The target is a VOC family protein from Micrococcales: MRLGMITLDTLDPAPVAAWWAELLGGALNDVGGTGEFLVLSGAIPGINLGFAKVPDPTPGKNLIHLDFDLEAGEEREALLNSVRAAGAEHQAHHEFPGIQWDVFTDPFGTVFCIGDAHD

The starting antibody Fv, numbered sequentially along each chain, is: VH: QVQLVQSGAEVKKPGASVKVSCKASGYTSTYLQIHWVRQAPGQGLEWMGRISLRFGITKYAPRLQDRVTMTRDTSTSTVYMELSSLRSEDTAVYYCARWWDLDAEDYWGQGTTVTVSS VL: DVVMTQSPLSLPVTLGQPASISCKSSQSLVDGFDFTHLHWFQQRPGQSPRRLIYKVSNRDSGVPDRFSGSGSGTDFTLKISRVEAEDVGVYYCMQLLDGHYTFGQGTRLEIK

Predicted structure:
Amino acid sequence: MRLGMITLDTLDPAPVAAWWAELLGGALNDVGGTGEFLVLSGAIPGINLGFAKVPDPTPGKNLIHLDFDLEAGEEREALLNSVRAAGAEHQAHHEFPGIQWDVFTDPFGTVFCIGDAHD
Amino acid sequence: QVQLVQSGAEVKKPGASVKVSCKASGYTSTYLQIHWVRQAPGQGLEWMGRISLRFGITKYAPRLQDRVTMTRDTSTSTVYMELSSLRSEDTAVYYCARWWDLDAEDYWGQGTTVTVSS
Amino acid sequence: DVVMTQSPLSLPVTLGQPASISCKSSQSLVDGFDFTHLHWFQQRPGQSPRRLIYKVSNRDSGVPDRFSGSGSGTDFTLKISRVEAEDVGVYYCMQLLDGHYTFGQGTRLEIK
């Protein structure tokens, strides 16, 4: 058994999926052609990112969140500024010896993290 | 009406670098990933990579990742493709393009001829 | 790497007759939810390319309905029901897999 997809619940999949597709790349697929379930493939190696229309998404901080690291050669502050300018809200910065990350909420309420590139 | 307008033709020597610009205008979509595609004389199309105008995030073709750099300037809606350590085989027409998986629209720049001569 | 192989590479066609172009991938293009990211592009002489078909069978805006796409797995086909003079050019298939795009080598369509 392997992890195939992580799905985000939302009132409206299209704008959520587009925001993530522009951030991560990959291709969006409309399952069943109704706009109610969108799948982002090829953005995260080996895993799809799903966006499912639900009438009442769970409020508050998501119980599970995605932790992304910078790629080699990406400038941290420039990326964080771009993410903020695109409507994500910066929540916190955490730093310990040899590790740091920043916590964001996307424009639609999903919490995620951006850490440093790993050597 | 959406337009992608590229910088003019360039002539370079082997070992130099070239930087081609692509300015986007007239768009109403929030999704703006710009792809770079090149075509050597008499040859087919080769995808070089893409850049998000909103985020500056890039993905490069593995063959070119050591020599290609893509950047953007959100204030001018312009993306740039820089290819370093030029070789004669890099002589090509370089296109910028936008396509999206969930709409029926694509837009292409006019092409920029880069000639690398020894 | 995925290799995209087109056939024929040269396709002379009589005006008003049908044309068919094959594109084969070295591995299945179906992702984990049975989606196929296979696209078709046209390049007329002296012009920039344009997309004709996205995701196997969906026509782009302004593309005439004489163009159609089909296929699955590794085998894909672009058809032109009646070739017109404006259809002269080179046709490319393109795939997306694992974040990378790959073009086929192209098929030159000519009026004989």

All structures and binding effects here are computed, not measured.

## Variant 1

If the binder takes on heavy L32V, heavy L53D and light F35L, its predicted binding falls far below that of the reference (the best design so far, here the start). Both original leucines only graze target E22, while light F35 in CDR-L1 rests against target N29, V31 and V39. Losing that ring is a plausible cause, but the variant has no reliable pose to check.

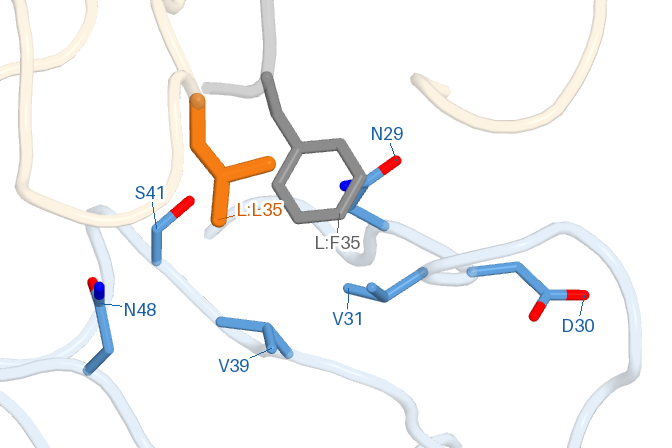
Light F35L near target N29, V31 and V39, with the old side chain gray, the new one orange and target residues blue. Here and below, any dashes link polar atoms that lie close in one sampled model; the text counts only contacts that most of the models share.

## Variant 2

Heavy T30K with heavy I57W is worth a look, because it sharply impairs predicted binding. Heavy T30 hardly reaches target E22, whereas heavy I57 in CDR-H2 sits against target L79. Tryptophan may be too bulky beside that helix, though the complex is too uncertain to tell.

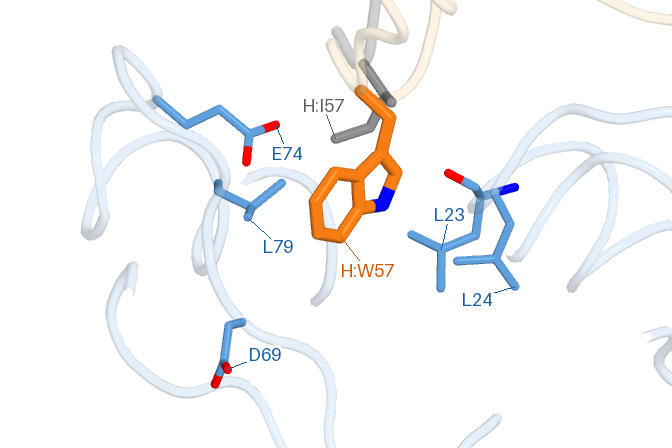
Heavy I57W beside target L23, L24 and L79.

## Variant 3

With heavy L32A, heavy D101E and light F35R, the modelled association seems to deteriorate. Heavy L32 is peripheral, but heavy D101 in CDR-H3 touches target A27 and hydrogen-bonds to the backbone of target L28. A longer acid could miss that bond, and arginine may be a poor substitute for the light F35 ring. No dependable pose settles it.

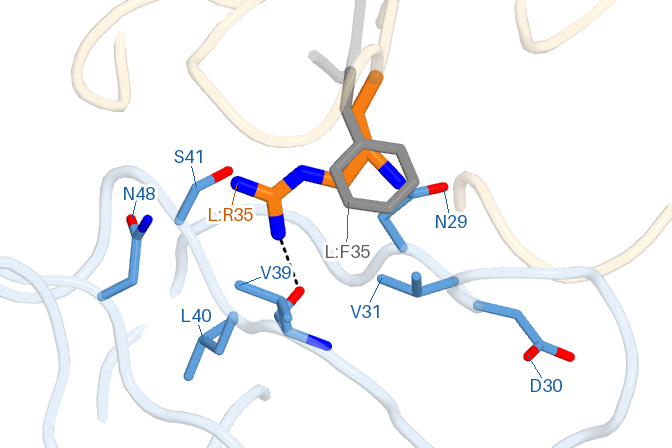
Light F35R near target N29, V31 and V39.

## Variant 4

Taken on its own, heavy F55M appears to favor binding in the prediction and becomes the reference. This CDR-H2 residue keeps its contacts with target W19, E22, L23 and A86, while trading packing against target S82 and V83 for a hydrogen bond from its backbone to S82. Flexible methionine may fit between these helices better than a rigid ring. Heavy I57 also gains target L23, although heavy R50 and R72 lose hydrogen bonds.

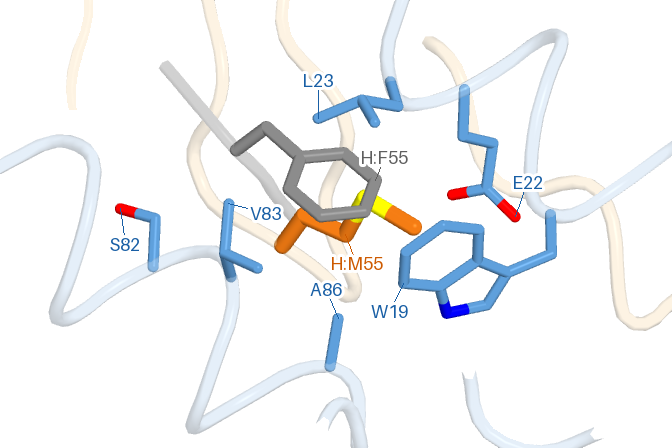
Heavy F55M among target W19, E22, L23, S82 and A86.

## Variant 5

Binding-wise, the variant with heavy R50T, R54W and G56A is predicted to be badly impaired. Within CDR-H2, R50 only skims the target and G56 makes no lasting contact, but R54 forms a salt bridge with target E22. Removing that charge pair is the obvious suspect, though the edits come together and yield no trustworthy pose.

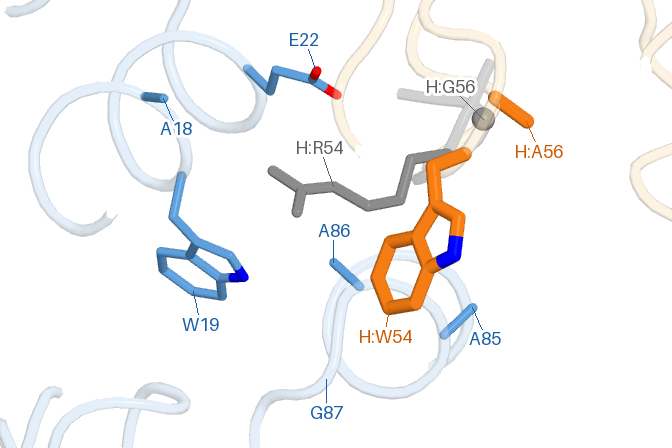
Heavy R54W and G56A near target W19, E22 and A86.

## Variant 6

If the binder takes on heavy S52R, light G32D and light F35Y, its engagement is expected to be far weaker. Heavy S52 hydrogen-bonds to target E22, where arginine may not fit despite its attractive charge. Light G32 has no steady partner, and tyrosine adds a hydroxyl to the ring lying against target V31 and V39. The new contacts cannot be placed reliably.

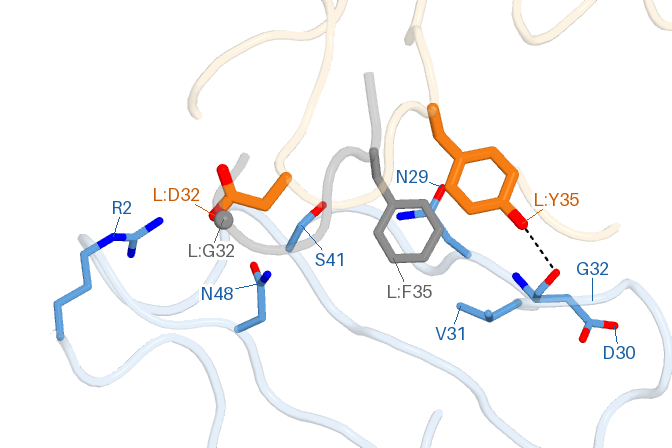
Light F35Y and G32D near target R2, N29, V31 and N48.

## Variant 7

Heavy S52H with heavy D101L deserves a look, because computed binding drops steeply. The original residues hydrogen-bond to target E22 and the target L28 backbone, respectively. Histidine may crowd the first site, and leucine's side chain cannot hydrogen-bond at all, but no convincing pose emerges.

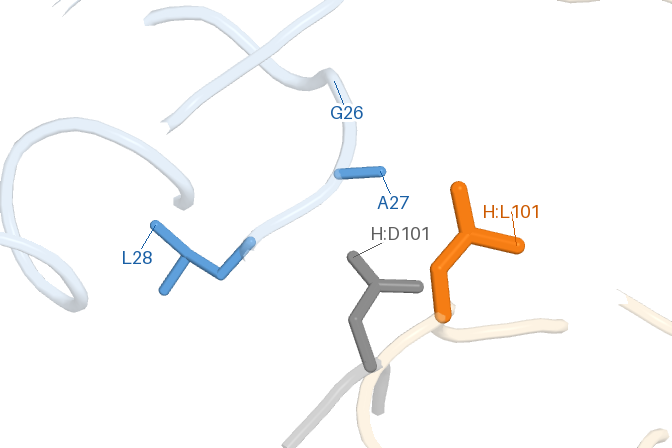
Heavy D101L beside target G26, A27 and L28.

## Variant 8

With light G32N and H37D, the predicted association seems to improve, and both CDR-L1 edits join the reference. Light N32 now brushes target R2, while light D37 keeps only a trace of the histidine's contact with target A27. These faint contacts do not explain the gain.

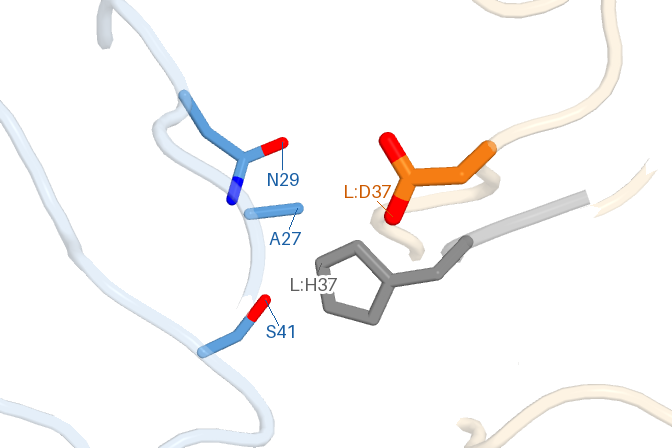
Light H37D near target A27, N29 and S41.

## Variant 9

Taken together, heavy T30W, S52H and R54M appear to strongly disfavor modelled binding, leaving no credible pose. Heavy T30 has no stable contact, but heavy S52 and R54 hold target E22 through a hydrogen bond and a salt bridge. Disturbing the partners of that glutamate is again the likely problem.

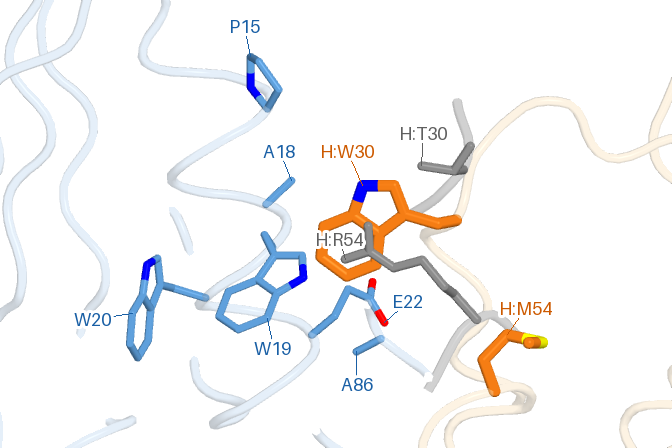
Heavy T30W and R54M near target A18, W19, E22 and A86.

## Variant 10

Binding-wise, the variant with heavy Y31N and I57V is predicted to be about unchanged, so the reference stays. The CDR-H1 asparagine still meets target A18 and E22, and the valine still meets target L23. Smaller side chains apparently suffice.

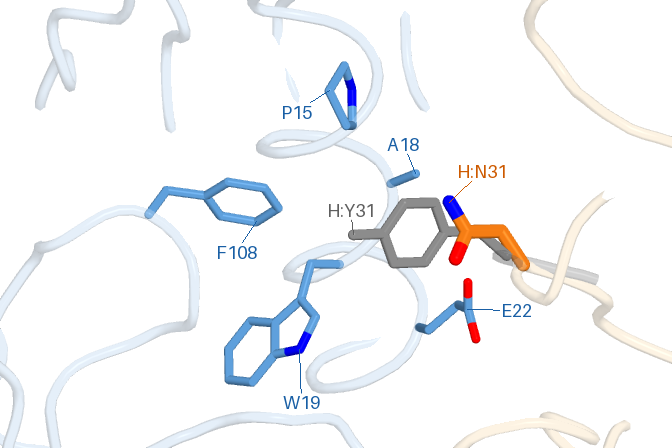
Heavy Y31N beside target A18, W19 and E22.

## Variant 11

If the binder takes on heavy I57V alone, its engagement is expected to be preserved. Contact with target L23 survives the loss of a methyl group. As in the previous variant, heavy R50 gains a bond to the target E22 backbone and light L96 reaches target G26, without clear benefit. The reference keeps isoleucine.

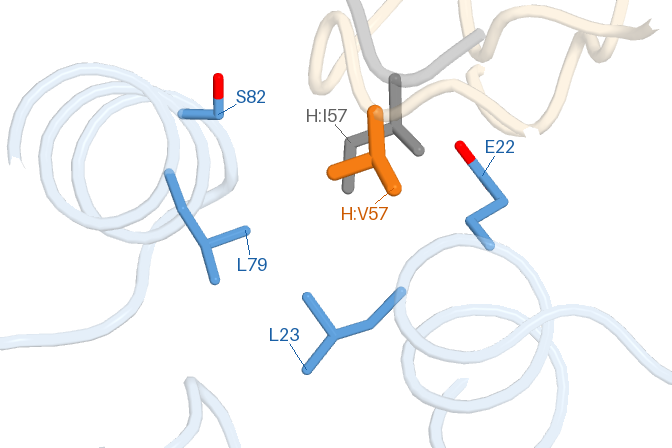
Heavy I57V among target L23, L79 and S82.

## Variant 12

The combination of heavy Y31N, heavy W100D and light F33Q is worth a look, because it improves predicted binding, and all three enter the reference. Light Q33 keeps the phenylalanine's contact with target M5 and adds packing and a hydrogen bond with target N48, a natural partner for an amide. Heavy N31 barely reaches target E22, and heavy D100 gives up the tryptophan's contacts with target A18 and L28.

Elsewhere, heavy D101 lets go of target L28, heavy Q33 and R50 gain bonds to the target backbone, and heavy K59 pairs with target E71. The binder may be resettling onto polar contacts, but no single edit can take the credit.

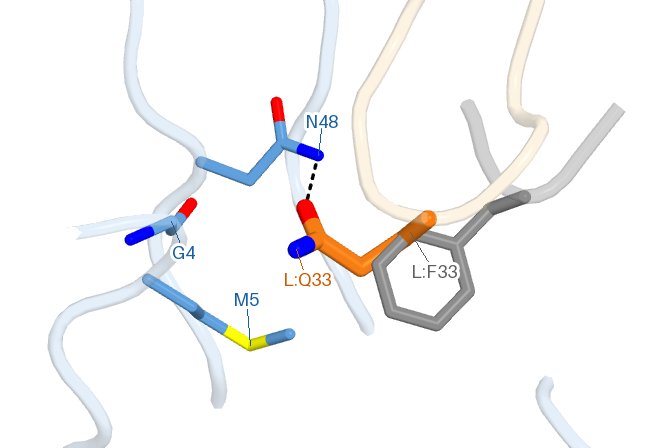
Light F33Q beside target G4, M5 and N48.

## Variant 13

With heavy L32Y and I57L, the computed association seems to deteriorate. The tyrosine presses against target E22, which heavy L32 only grazes, and heavy L57 touches target L23, L79 and S82 just as isoleucine does. The contacts offer no clear reason for the loss.

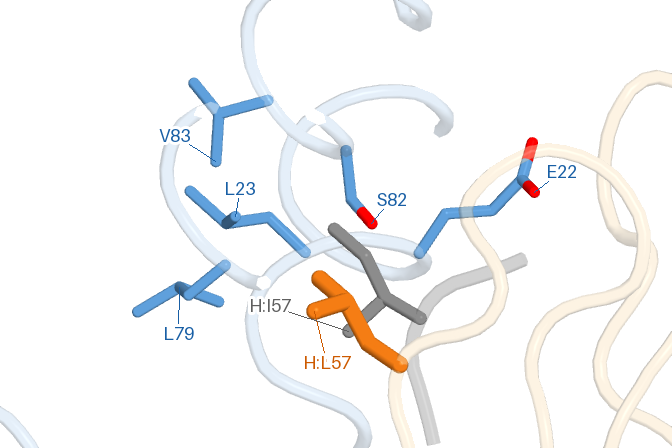
Heavy I57L among target L23, L79 and S82.

## Variant 14

Taken on its own, light D37F appears to disfavor predicted binding. In the current reference, the aspartate hydrogen-bonds to target S41. Phenylalanine instead lies against target A27, L28 and S41, while heavy Q33 loses its bond to target G26 and heavy K59 its salt bridge to target E71. The added packing probably fails to repay those polar losses.

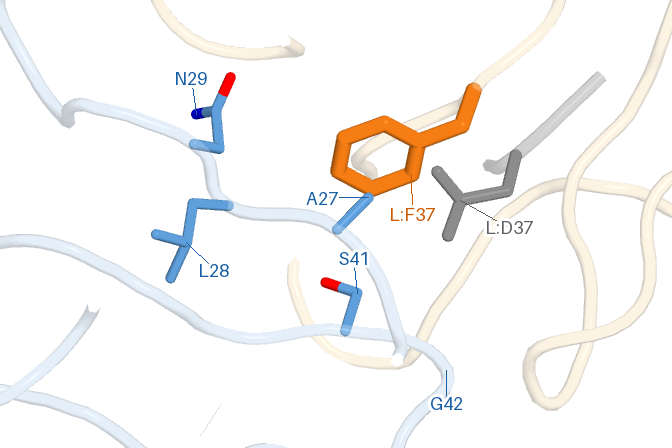
Light D37F near target A27, L28 and S41.

## Variant 15

Binding-wise, the heavy L102V variant is modelled as essentially unchanged and is not kept. The shorter CDR-H3 side chain retains target L28 but loses N29 and D30, and the light chain's bonds to target N48 disappear. Gains elsewhere, including a bond from the heavy M55 backbone to target S82, may compensate.

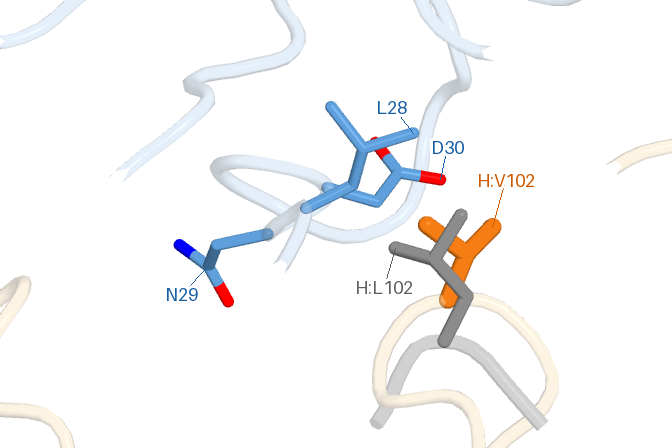
Heavy L102V beside target L28, N29 and D30.

## Variant 16

If the binder takes on heavy M55R, its engagement is predicted to be severely impaired. Arginine gains a salt bridge with target E22 and a bond to the target A86 backbone, but loses methionine's contact with target L23. Heavy R54 also stops packing against target E22. Placing a charge in this largely hydrophobic site likely costs more than the new bonds return.

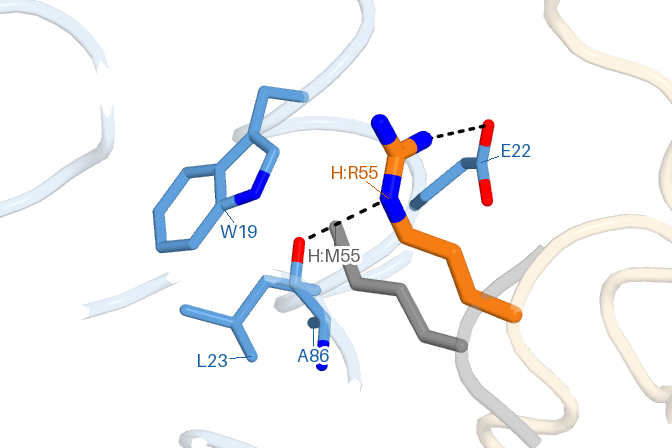
Heavy M55R among target W19, E22, L23 and A86.

## What the predictions favor

The best design overall is variant 12: VH: QVQLVQSGAEVKKPGASVKVSCKASGYTSTNLQIHWVRQAPGQGLEWMGRISLRMGITKYAPRLQDRVTMTRDTSTSTVYMELSSLRSEDTAVYYCARWDDLDAEDYWGQGTTVTVSS VL: DVVMTQSPLSLPVTLGQPASISCKSSQSLVDNQDFTDLHWFQQRPGQSPRRLIYKVSNRDSGVPDRFSGSGSGTDFTLKISRVEAEDVGVYYCMQLLDGHYTFGQGTRLEIK

It carries heavy Y31N, F55M and W100D with light G32N, F33Q and H37D. Its predicted binding is far better than the start's, with moderate confidence in the modelled interface.

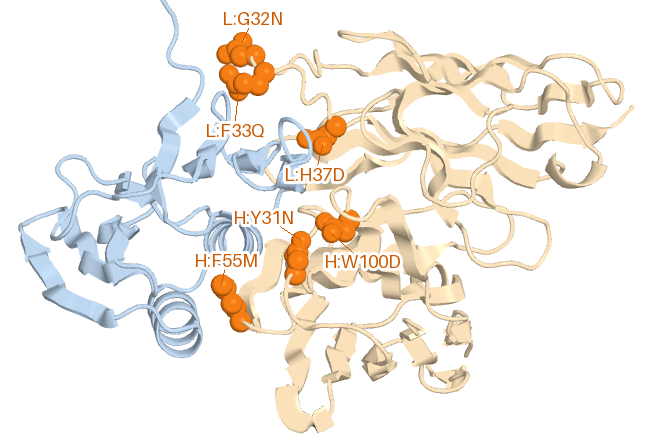
The final complex, with the target pale blue, the binder pale orange and side chains that differ from the start as orange spheres.

Against the target's helices, the predictions favor a CDR-H2 that surrounds target E22 with a small hydrogen-bonding heavy S52 and positive heavy R50 and R54, while heavy K59 pairs with target E71. Heavy 55 does best with flexible, nonpolar methionine, and heavy 57 accepts isoleucine or valine.

Along the target's strands, they favor polar light Q33 and D37 facing target N48 and S41, with light F35 kept against target N29, V31 and V39. Heavy 102 can be leucine or valine, and the aromatics at heavy 31 and 100 appear dispensable.

The clearest things to avoid are arginine at heavy 55 and phenylalanine at light 37, each tested alone. Replacing heavy S52, heavy R54 or light F35 also looks risky, though that evidence comes only from combined edits.